# Reviewing an antibody Fv designed against NirD

The target was the nitrite reductase small subunit NirD from an unclassified Neptuniibacter: MTTIDSNAEWIDLCSKNDLIPHSGVAAMHEGQQIALFYIPEYENEIFAVGNNDPFSGSNVLSRGLIGDLQGEPMVASPLYKQHFSLSSGACIEEPDVSVPVWPARFVDDQVQIML

The starting design was an antibody Fv: VH: QVQLVQSGAEVKKPGSSVKVSCKASGGIFSDSIYSWVRQAPGQGLEWMGWISPALDLTNYAQKFQGRVIITADESSNTAYMELNSLKSEDTAVYYCAKEKNPDSFDPDDIGSGALDIWGQGTMVTVSS VL: DIVLTQTPLSLPVSLGDQASISCRSSQSFKFKFFGKNLHWYLQKPGQSPKLLIYKVSNRASGVPDRFSGSGSGTDFTLKISRVEAEDLGVYFCSQLGEYYQTTFGAGTKLELK

This is the structural model for those sequences.
């Protein structure tokens, strides 16, 4: 089921050609730095999370190592390897900590996110 | 099997700068975090900062912010520490050290800041 | 900033003694996993420091089992069950804190009586 918030809308963020399978890229929208991960093996294929590592304060999550823990798509921060869910943003090592997540999709060779 | 080899001892005048090198061999240079730690004669260890070469990201102790510059050259597998505006109190042995690498997808083995490999140290003497 | 207080600063021993060194952190961490980032080093005279114990209780490669680490929260201990001559030197604790800043304790000199 797709439910749209009254203030939510899909925006074009970048070209699909900017993405590399099994890798992350950083994108910027109105001052917000977003990490995009293209993982074709998942039904959704593309995931968008905040690029800021909350433990270091550095915008590095797009450079993290992507993996799967019990079916959950994850990124390990490239700095000290804490794990964040690409679906929920939750940190395994500190469950009260999360990064923002946004719905993401491909439309006509564009990557879109919902703010 | 990683080894860290540092540049030789230096004698400096107050107000000048020093740049110490730390060449890594064995292992993948860019995958590790490298710290600089100094030790004044007869004193304890003092952490100065670290660099992640892969991320080109540095972190400095507040005491050294503004005076220390830590860099890395991936083509030569070498980290550098430059300390500016030297004072006699900066006389010390300067060590580079590599953090222990965790397994990327083991939640029980995340980064800890443990320094498992140390260079031999570089004596820097600041005197007029 | 975290301050690590080591006690004692000097620990005279006879060979074969049990030795115990304390490291106390000035504050607990907001995030619990930082509390496990407490490490121990031995620096022998004229040498670089060497990692002994990482993450409170894990012995580094090649470290004899007479060395053990324990603790939680703000209080940590390094024990040597039977001191040997090769164990003499200065022991440092360190902790990786928030925003990944490292702090060292002032050191404990293990020396013969």
């Amino acid at each position: 089921m797709t439910t749209i918030d009254s203030n939510a809308e899909w925006i074009d963020l970048c070209s699909k050609n900017d993405l590399i399978p099994h890798s992350g890229v950083a994108a910027m929208h109105e001052g917000q730095q977003i990490a995009l991960f293209y993982i074709p093996e998942y039904e959704n294929e593309i995931f968008a999370v905040g690029n800021n590592d909350p433990f270091s304060g550095s915008n590095v999550l797009s450079r993290g190592l992507i993996g799967d823990l019990q079916g959950e798509p994850m990124v390990a921060s490239p700095l000290y390897k804490q794990h964040f869910s690409l679906s929920s943003g939750a940190c395994i090592e500190e469950p009260d900590v999360s990064v923002p997540v946004w719905p993401a999709r491909f439309v006509d060779d564009q990557v879109q996110i919902m703010l | 099997q990683v080894q860290l080899v540092q540049s030789g001892a230096e004698v400096k005048k107050p107000g000048s700068s020093v740049k110490v090198s730390c060449k890594a061999s064995g292992g993948i240079f860019s995958d590790s975090i490298y710290s600089w730690v100094r030790q004044a004669p007869g004193q304890g260890l003092e952490w100065m900062g670290w660099i992640s070469p892969a991320l080109d990201l540095t972190n400095y102790a507040q005491k050294f912010q503004g005076r220390v510059i830590i860099t890395a050259d991936e083509s030569s597998n070498t980290a550098y520490m430059e300390l500016n505006s030297l004072k006699s109190e900066d006389t010390a042995v300067y060590y580079c050290a590599k953090e222990k690498n965790p397994d990327s997808f083991d939640p029980d083995d995340i980064g800890s800041g443990a320094l498992d490999i140390w260079g031999q140290g570089t004596m820097v003497t600041v005197s007029s | 900033d975290i301050v690590l207080t080591q006690t004692p600063l000097s620990l005279p021993v006879s060979l074969g003694d049990q030795a115990s060194i304390s490291c106390r952190s000035s504050q607990s961490f907001k995030f619990k996993f930082f509390g496990k980032n407490l490490h121990w080093y031995l620096q022998k005279p004229g040498q670089s420091p060497k990692l002994l114990i990482y993450k409170v209780s894990n012995r580094a490669s090649g470290v004899p089992d007479r060395f053990s680490g324990s603790g939680s929260g703000t209080d940590f201990t390094l024990k040597i069950s039977r001191v040997e001559a090769e164990d003499l030197g200065v022991y440092f604790c360190s902790q990786l804190g928030e925003y990944y800043q490292t702090t060292f304790g002032a050191g404990t000199k293990l020396e013969l009586k």

The site combined strand residues, including Leu65 to Leu69, Met74 to Ala76 and Lys81 to His83, with loops carrying Phe55, Leu79, Tyr80, Glu93 and Glu94. Heavy- and light-chain residues are prefixed H: and L: and numbered sequentially along each chain; unprefixed residues belong to the target.

All structures and outcomes here were computed, not measured. Each step was built on and compared with the reference, meaning the best design so far. Substitutions came in groups, so their individual roles are inferences.

## Step 1: aspartate in place of H:Gly111, methionine in place of L:Phe33

Predicted binding was diminished by this pair, and the starting design remained the reference. In CDR-H3, H:Gly111 had formed a backbone-to-backbone hydrogen bond with Tyr80, whereas aspartate only packed against that residue. In CDR-L1, methionine kept the Phe55 and Gln82 contacts but traded packing on Glu94 for a backbone hydrogen bond.

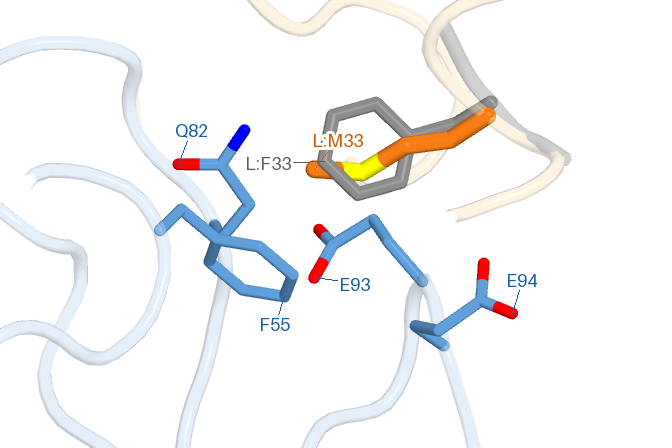
Methionine in place of L:Phe33 near Phe55, Gln82, Glu93 and Glu94, with the old side chain gray, the new orange and target residues blue. These views use one predicted model apiece and draw its polar contacts as dashes; the text goes by what most predictions agree on, which may be fewer bonds.

## Step 2: proline in place of H:Leu57, valine in place of L:Phe31

Against the reference, these substitutions lowered predicted affinity sharply and were dropped. H:Leu57 in CDR-H2 had rested on Leu79, and L:Phe31 on Phe55, Glu94 and Val97. No reliable pose emerged, so it is only conjecture that proline distorted its loop or valine fell short.

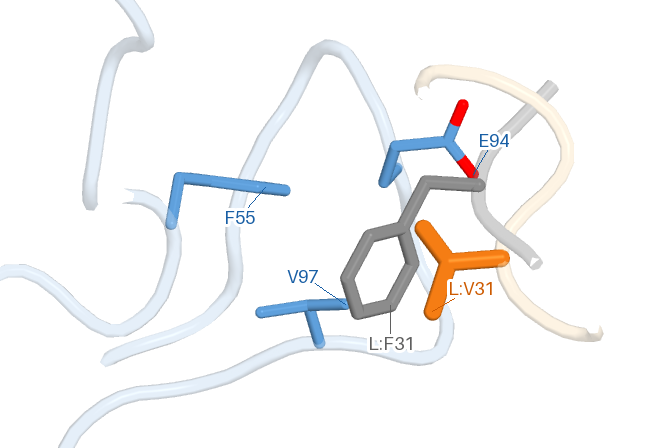
Valine in place of L:Phe31, with Phe55, Glu94 and Val97.

## Step 3: proline in place of H:Ile110, glutamine in place of L:Lys30

Modelled binding went down, and the reference stood. H:Ile110 had packed on Gln82 and Glu93, but the more compact proline reached only Glu93. Lysine and glutamine both merely grazed Glu94, making proline the likelier cause.

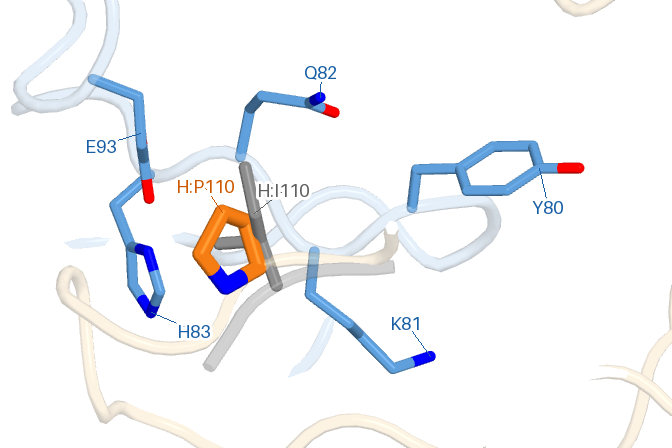
Proline in place of H:Ile110, with Tyr80 to His83 and Glu93.

## Step 4: lysine in place of H:Gly111, glycine in place of L:Leu96

This pair greatly reduced predicted binding and was discarded. Both original residues had engaged Tyr80, H:Gly111 by its backbone and L:Leu96 by packing from CDR-L3. The variant could not be placed with confidence, leaving its contacts unknown.

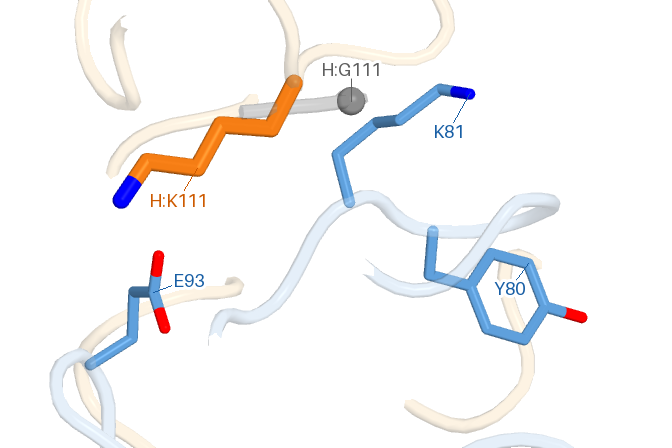
Lysine in place of H:Gly111, with Tyr80, Lys81 and Glu93.

## Step 5: lysine in place of H:Gly111, valine in place of L:Leu96

In the model, the binder appeared far worse at binding, so the reference stayed. Lysine lost the backbone bond and lay against Tyr80 and Lys81, possibly bringing like charges together. Valine, shorter than leucine, no longer held Tyr80.

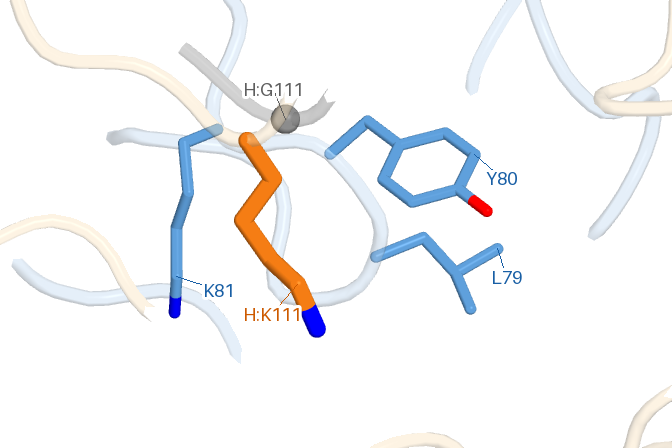
Lysine in place of H:Gly111, with Leu79, Tyr80 and Lys81.

## Step 6: tyrosine in place of H:Ile33 and L:Phe31, phenylalanine in place of H:Leu55 and L:Tyr100

Predicted binding was severely diminished, and none of these was kept. H:Ile33 in CDR-H1, H:Leu55 in CDR-H2 and L:Tyr100 in CDR-L3 had all packed on Leu79. The new heavy-chain rings may have crowded it, but there was no dependable pose to show this.

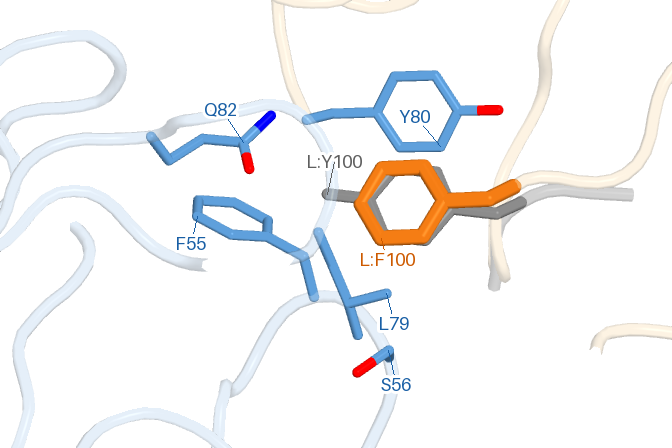
Phenylalanine in place of L:Tyr100, with Phe55, Ser56, Leu79, Tyr80 and Gln82.

## Step 7: tyrosine in place of L:Phe31, leucine in place of L:Tyr100

These substitutions raised predicted affinity and gave a new reference. L:Tyr31 retained the packing on Phe55, Glu94 and Val97. L:Leu100 kept Phe55, Ser56 and Tyr80 but gave up Leu79 and a hydrogen bond to Gln82. The smaller side chain may have let neighbours settle, since H:Gly113 gained a backbone bond to Tyr80 and L:Phe34 reached Phe55.

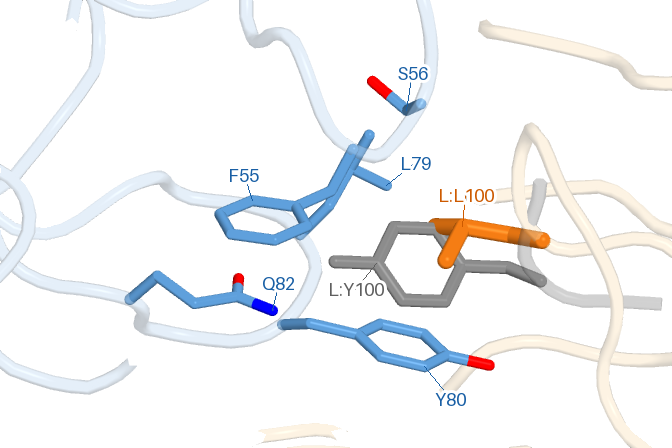
Leucine in place of L:Tyr100, with Phe55, Ser56, Leu79, Tyr80 and Gln82.

## Step 8: alanine in place of H:Gly113, tyrosine in place of L:Phe34

Modelled binding stayed about level, and the reference was retained. Alanine lost the backbone bond to Tyr80. Tyrosine exchanged packing on Phe55 and Tyr80, and a backbone bond to Glu94, for a hydrogen bond to the Phe55 backbone. L:Phe33 moved onto both aromatic residues, perhaps compensating.

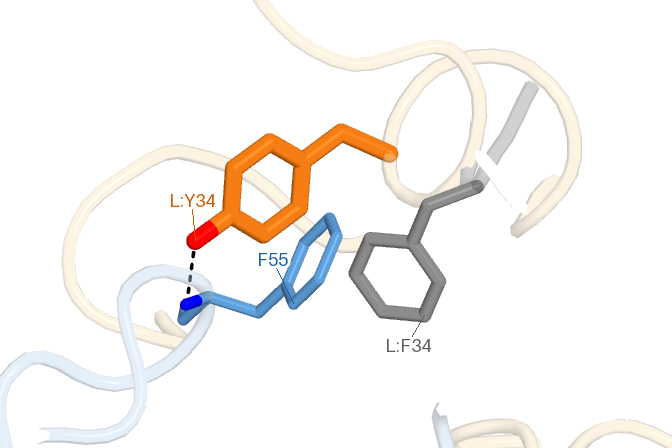
Tyrosine in place of L:Phe34 near Phe55, with the old binder laid onto the new pose.

## Step 9: arginine in place of H:Ile33, aspartate in place of H:Glu99

This pair greatly reduced predicted binding and was set aside. Arginine replaced hydrophobic packing on Tyr80 with a hydrogen bond to the Leu79 backbone. Aspartate, one carbon shorter than glutamate, lost both the hydrogen bond and the packing with Tyr80. H:Trp50 and H:Leu57 also left Leu79.

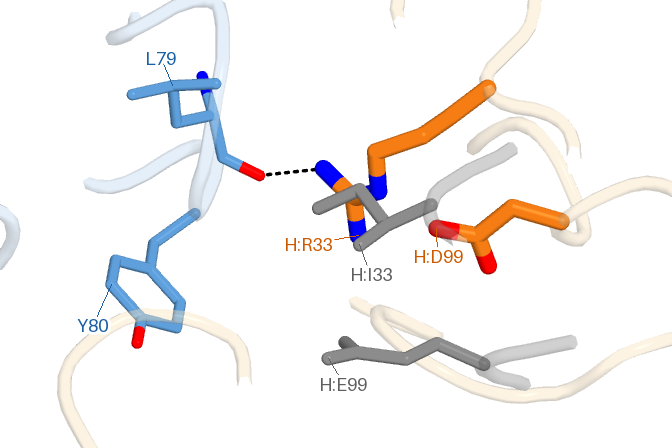
Arginine in place of H:Ile33 and aspartate in place of H:Glu99, with Leu79 and Tyr80.

## Step 10: tryptophan in place of H:Phe105, histidine in place of L:Phe33

The modelled binder appeared better at binding and became the reference. H:Phe105, although engaged in the starting design, had lacked stable contacts in the preceding reference. The broader tryptophan covered Leu65, Ile66, Gly67, Leu69, Met74 and His83, a largely nonpolar strand surface. Histidine kept the backbone bond to Glu94, packed on Phe55 and Glu93, and added hydrogen bonds to Gln82 and Glu94 that a phenyl ring cannot make.

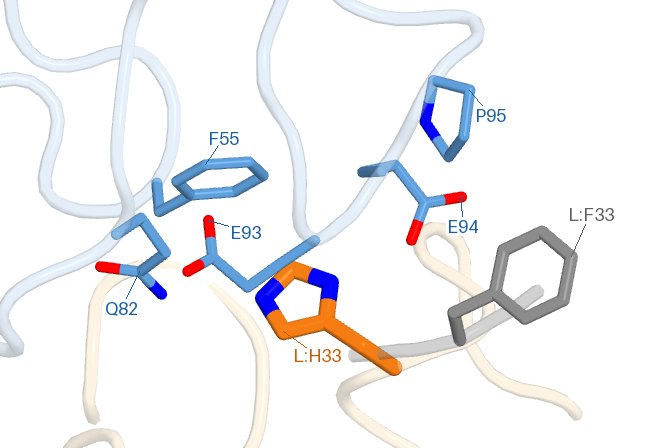
Histidine in place of L:Phe33, with Phe55, Gln82, Glu93, Glu94 and Pro95.

## Step 11: isoleucine in place of H:Gly111, leucine in place of H:Gly113

Predicted binding was heavily diminished, and both glycines stayed. Isoleucine preserved the backbone bond and packed on Leu79 and Tyr80, while leucine found no lasting contact. However, H:Glu99 lost its hydrogen bond to Tyr80 and H:Ile33 its packing there, suggesting that added bulk displaced useful neighbours.

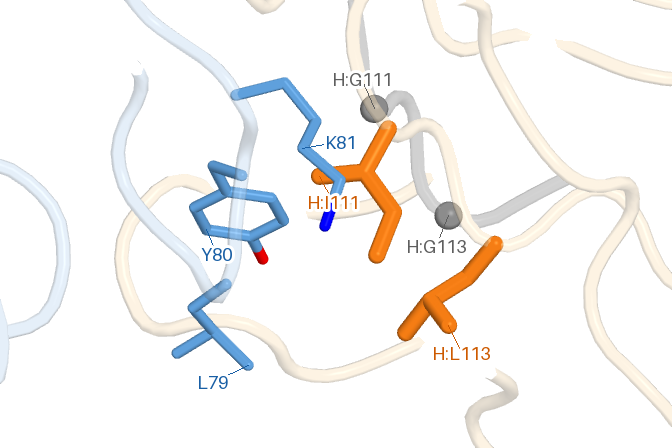
Isoleucine in place of H:Gly111 and leucine in place of H:Gly113, with Leu79, Tyr80 and Lys81.

## Step 12: threonine in place of H:Leu57, histidine in place of H:Ile110

Relative to the reference, this pair lowered predicted affinity and was dropped. The smaller, polar threonine lost leucine's hold on Ser58 and Leu79. Histidine touched only Glu93, where isoleucine had also reached Lys81 and Gln82. Both positions seemed better served by aliphatic side chains.

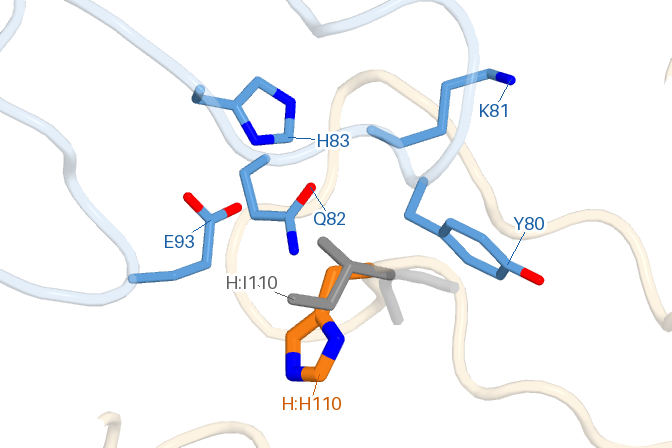
Histidine in place of H:Ile110, with Tyr80 to His83 and Glu93.

## Step 13: valine in place of H:Gly111, methionine in place of L:Leu96

Modelled binding went down, leaving the reference unchanged. Methionine packed on Tyr80 as leucine had, but valine lost the backbone bond and scarcely reached it. This again suggested little room for a side chain at H:Gly111.

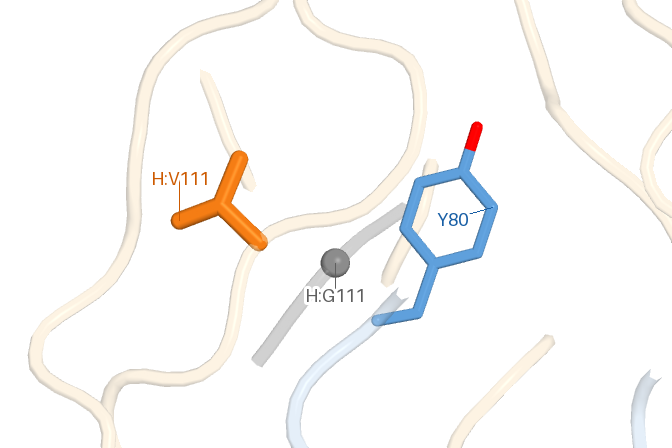
Valine in place of H:Gly111, with Tyr80.

## Step 14: phenylalanine in place of L:Tyr31, tyrosine in place of L:His33

These substitutions reduced predicted binding and were not kept. Phenylalanine matched the contacts of L:Tyr31. L:Tyr33 packed on Glu94 and Pro95 and kept its backbone bond, but lost histidine's side-chain hydrogen bonds and its packing on Phe55 and Glu93. The larger ring probably fitted this polar spot less well.

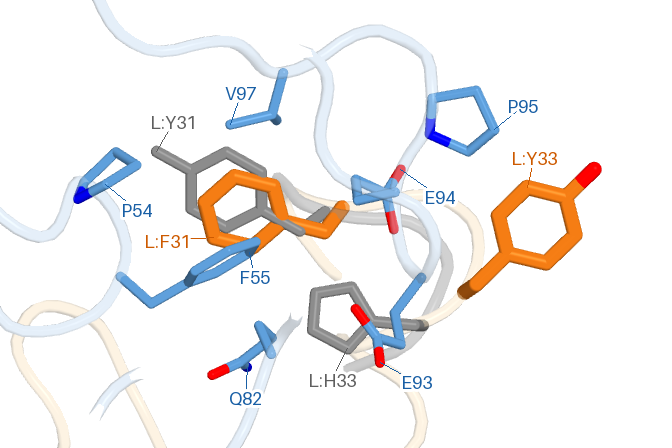
Phenylalanine in place of L:Tyr31 and tyrosine in place of L:His33, with Pro54, Phe55, Gln82, Glu93 to Pro95 and Val97.

## Step 15: asparagine in place of H:Pro102, phenylalanine in place of H:Asp103, valine in place of H:Pro107, glycine in place of L:Tyr99

In the model, the binder appeared better at binding, and it became the reference. H:Val107 packed on Leu69 and His83, where proline had touched Ile92, and H:Trp105 extended to Val75. H:Phe103 only brushed Leu65 and Lys81. H:Asn102 lost proline's Lys81 contact, and L:Gly99 lost tyrosine's contacts with Phe55, Ser56 and Gly57. Removing the prolines may have let CDR-H3 fit the strands better, though the contacts only partly explained the gain.

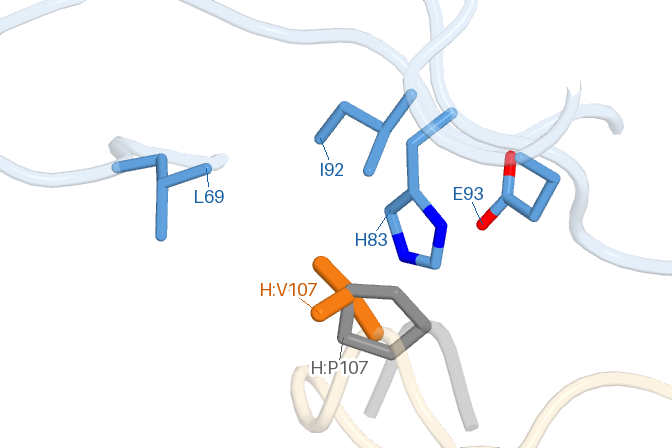
Valine in place of H:Pro107, with Leu69, His83, Ile92 and Glu93.

## Step 16: proline in place of H:Ile110, tyrosine in place of L:His33

Predicted binding was sharply diminished, and the reference held. Proline kept Glu93 but lost Lys81. Tyrosine packed on Gln82 and Glu94 without histidine's side-chain hydrogen bonds. Both had also touched Glu93 in their original forms, so the substitutions probably weakened the same region.

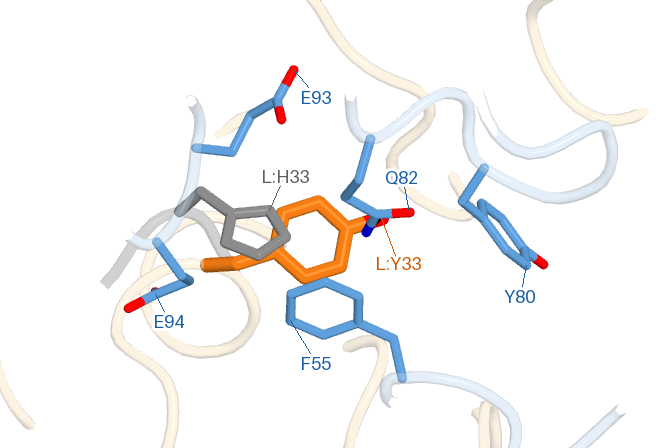
Tyrosine in place of L:His33, with Phe55, Tyr80, Gln82, Glu93 and Glu94.

## Step 17: valine in place of H:Trp105, phenylalanine in place of H:Val107, arginine in place of L:Lys30, tyrosine in place of L:His33

This group lowered predicted affinity steeply and was discarded. Valine lost all of tryptophan's strand packing and its hydrogen bond to the Asp68 backbone, while L:Tyr33 retained only packing on Glu94. H:Phe107 added Ile92 and L:Arg30 grazed Pro54, apparently too little to compensate.

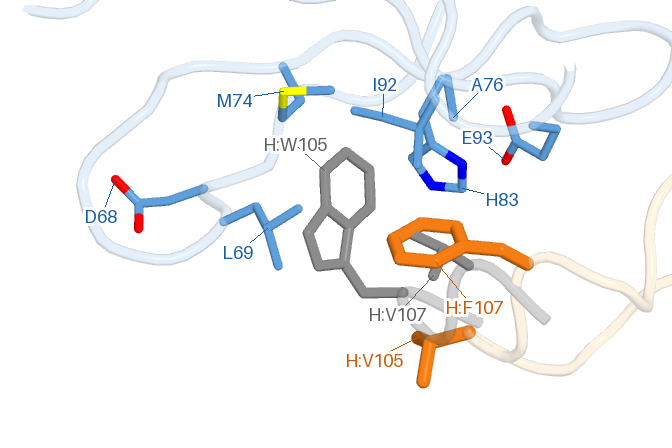
Valine in place of H:Trp105 and phenylalanine in place of H:Val107, with Asp68, Leu69, Met74, Ala76, His83, Ile92 and Glu93.

## The resulting design

The best design combined steps 7, 10 and 15. It had a confidently modelled interface and was predicted to bind far better than the start.

Its sequence was: VH: QVQLVQSGAEVKKPGSSVKVSCKASGGIFSDSIYSWVRQAPGQGLEWMGWISPALDLTNYAQKFQGRVIITADESSNTAYMELNSLKSEDTAVYYCAKEKNNFSWDVDDIGSGALDIWGQGTMVTVSS VL: DIVLTQTPLSLPVSLGDQASISCRSSQSFKYKHFGKNLHWYLQKPGQSPKLLIYKVSNRASGVPDRFSGSGSGTDFTLKISRVEAEDLGVYFCSQLGEGLQTTFGAGTKLELK

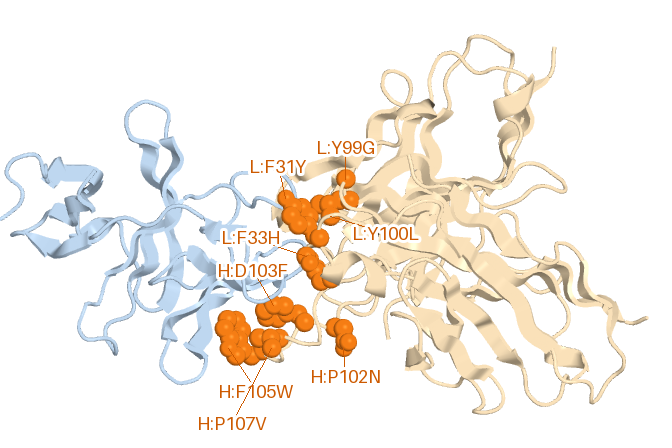
The whole final complex, with the target pale blue, the binder pale orange and side chains that differ from the start as orange spheres.

## What the predictions favored

Around Leu79 and Tyr80, the predictions favored a close hydrophobic surround of H:Ile33, H:Trp50, H:Leu55, L:Leu96 and L:Leu100, with H:Leu57 alongside. H:Glu99 and the backbone of H:Gly111 supplied hydrogen bonds to Tyr80.

On the strands, they favored a broad aromatic, H:Trp105, with H:Val107 beside it. Toward Lys81 and Glu93 they favored the branched H:Ile110. Near Phe55 and Glu94, they favored an aromatic ring at L:Tyr31 and a compact, hydrogen-bonding one at L:His33.

The changes to avoid, though never tested alone, were any added side chain at H:Gly111, shortening H:Glu99 or L:Leu96, shrinking H:Trp105, large side chains at H:Ile33, proline or polar residues at H:Leu57 or H:Ile110, and tyrosine in place of L:His33.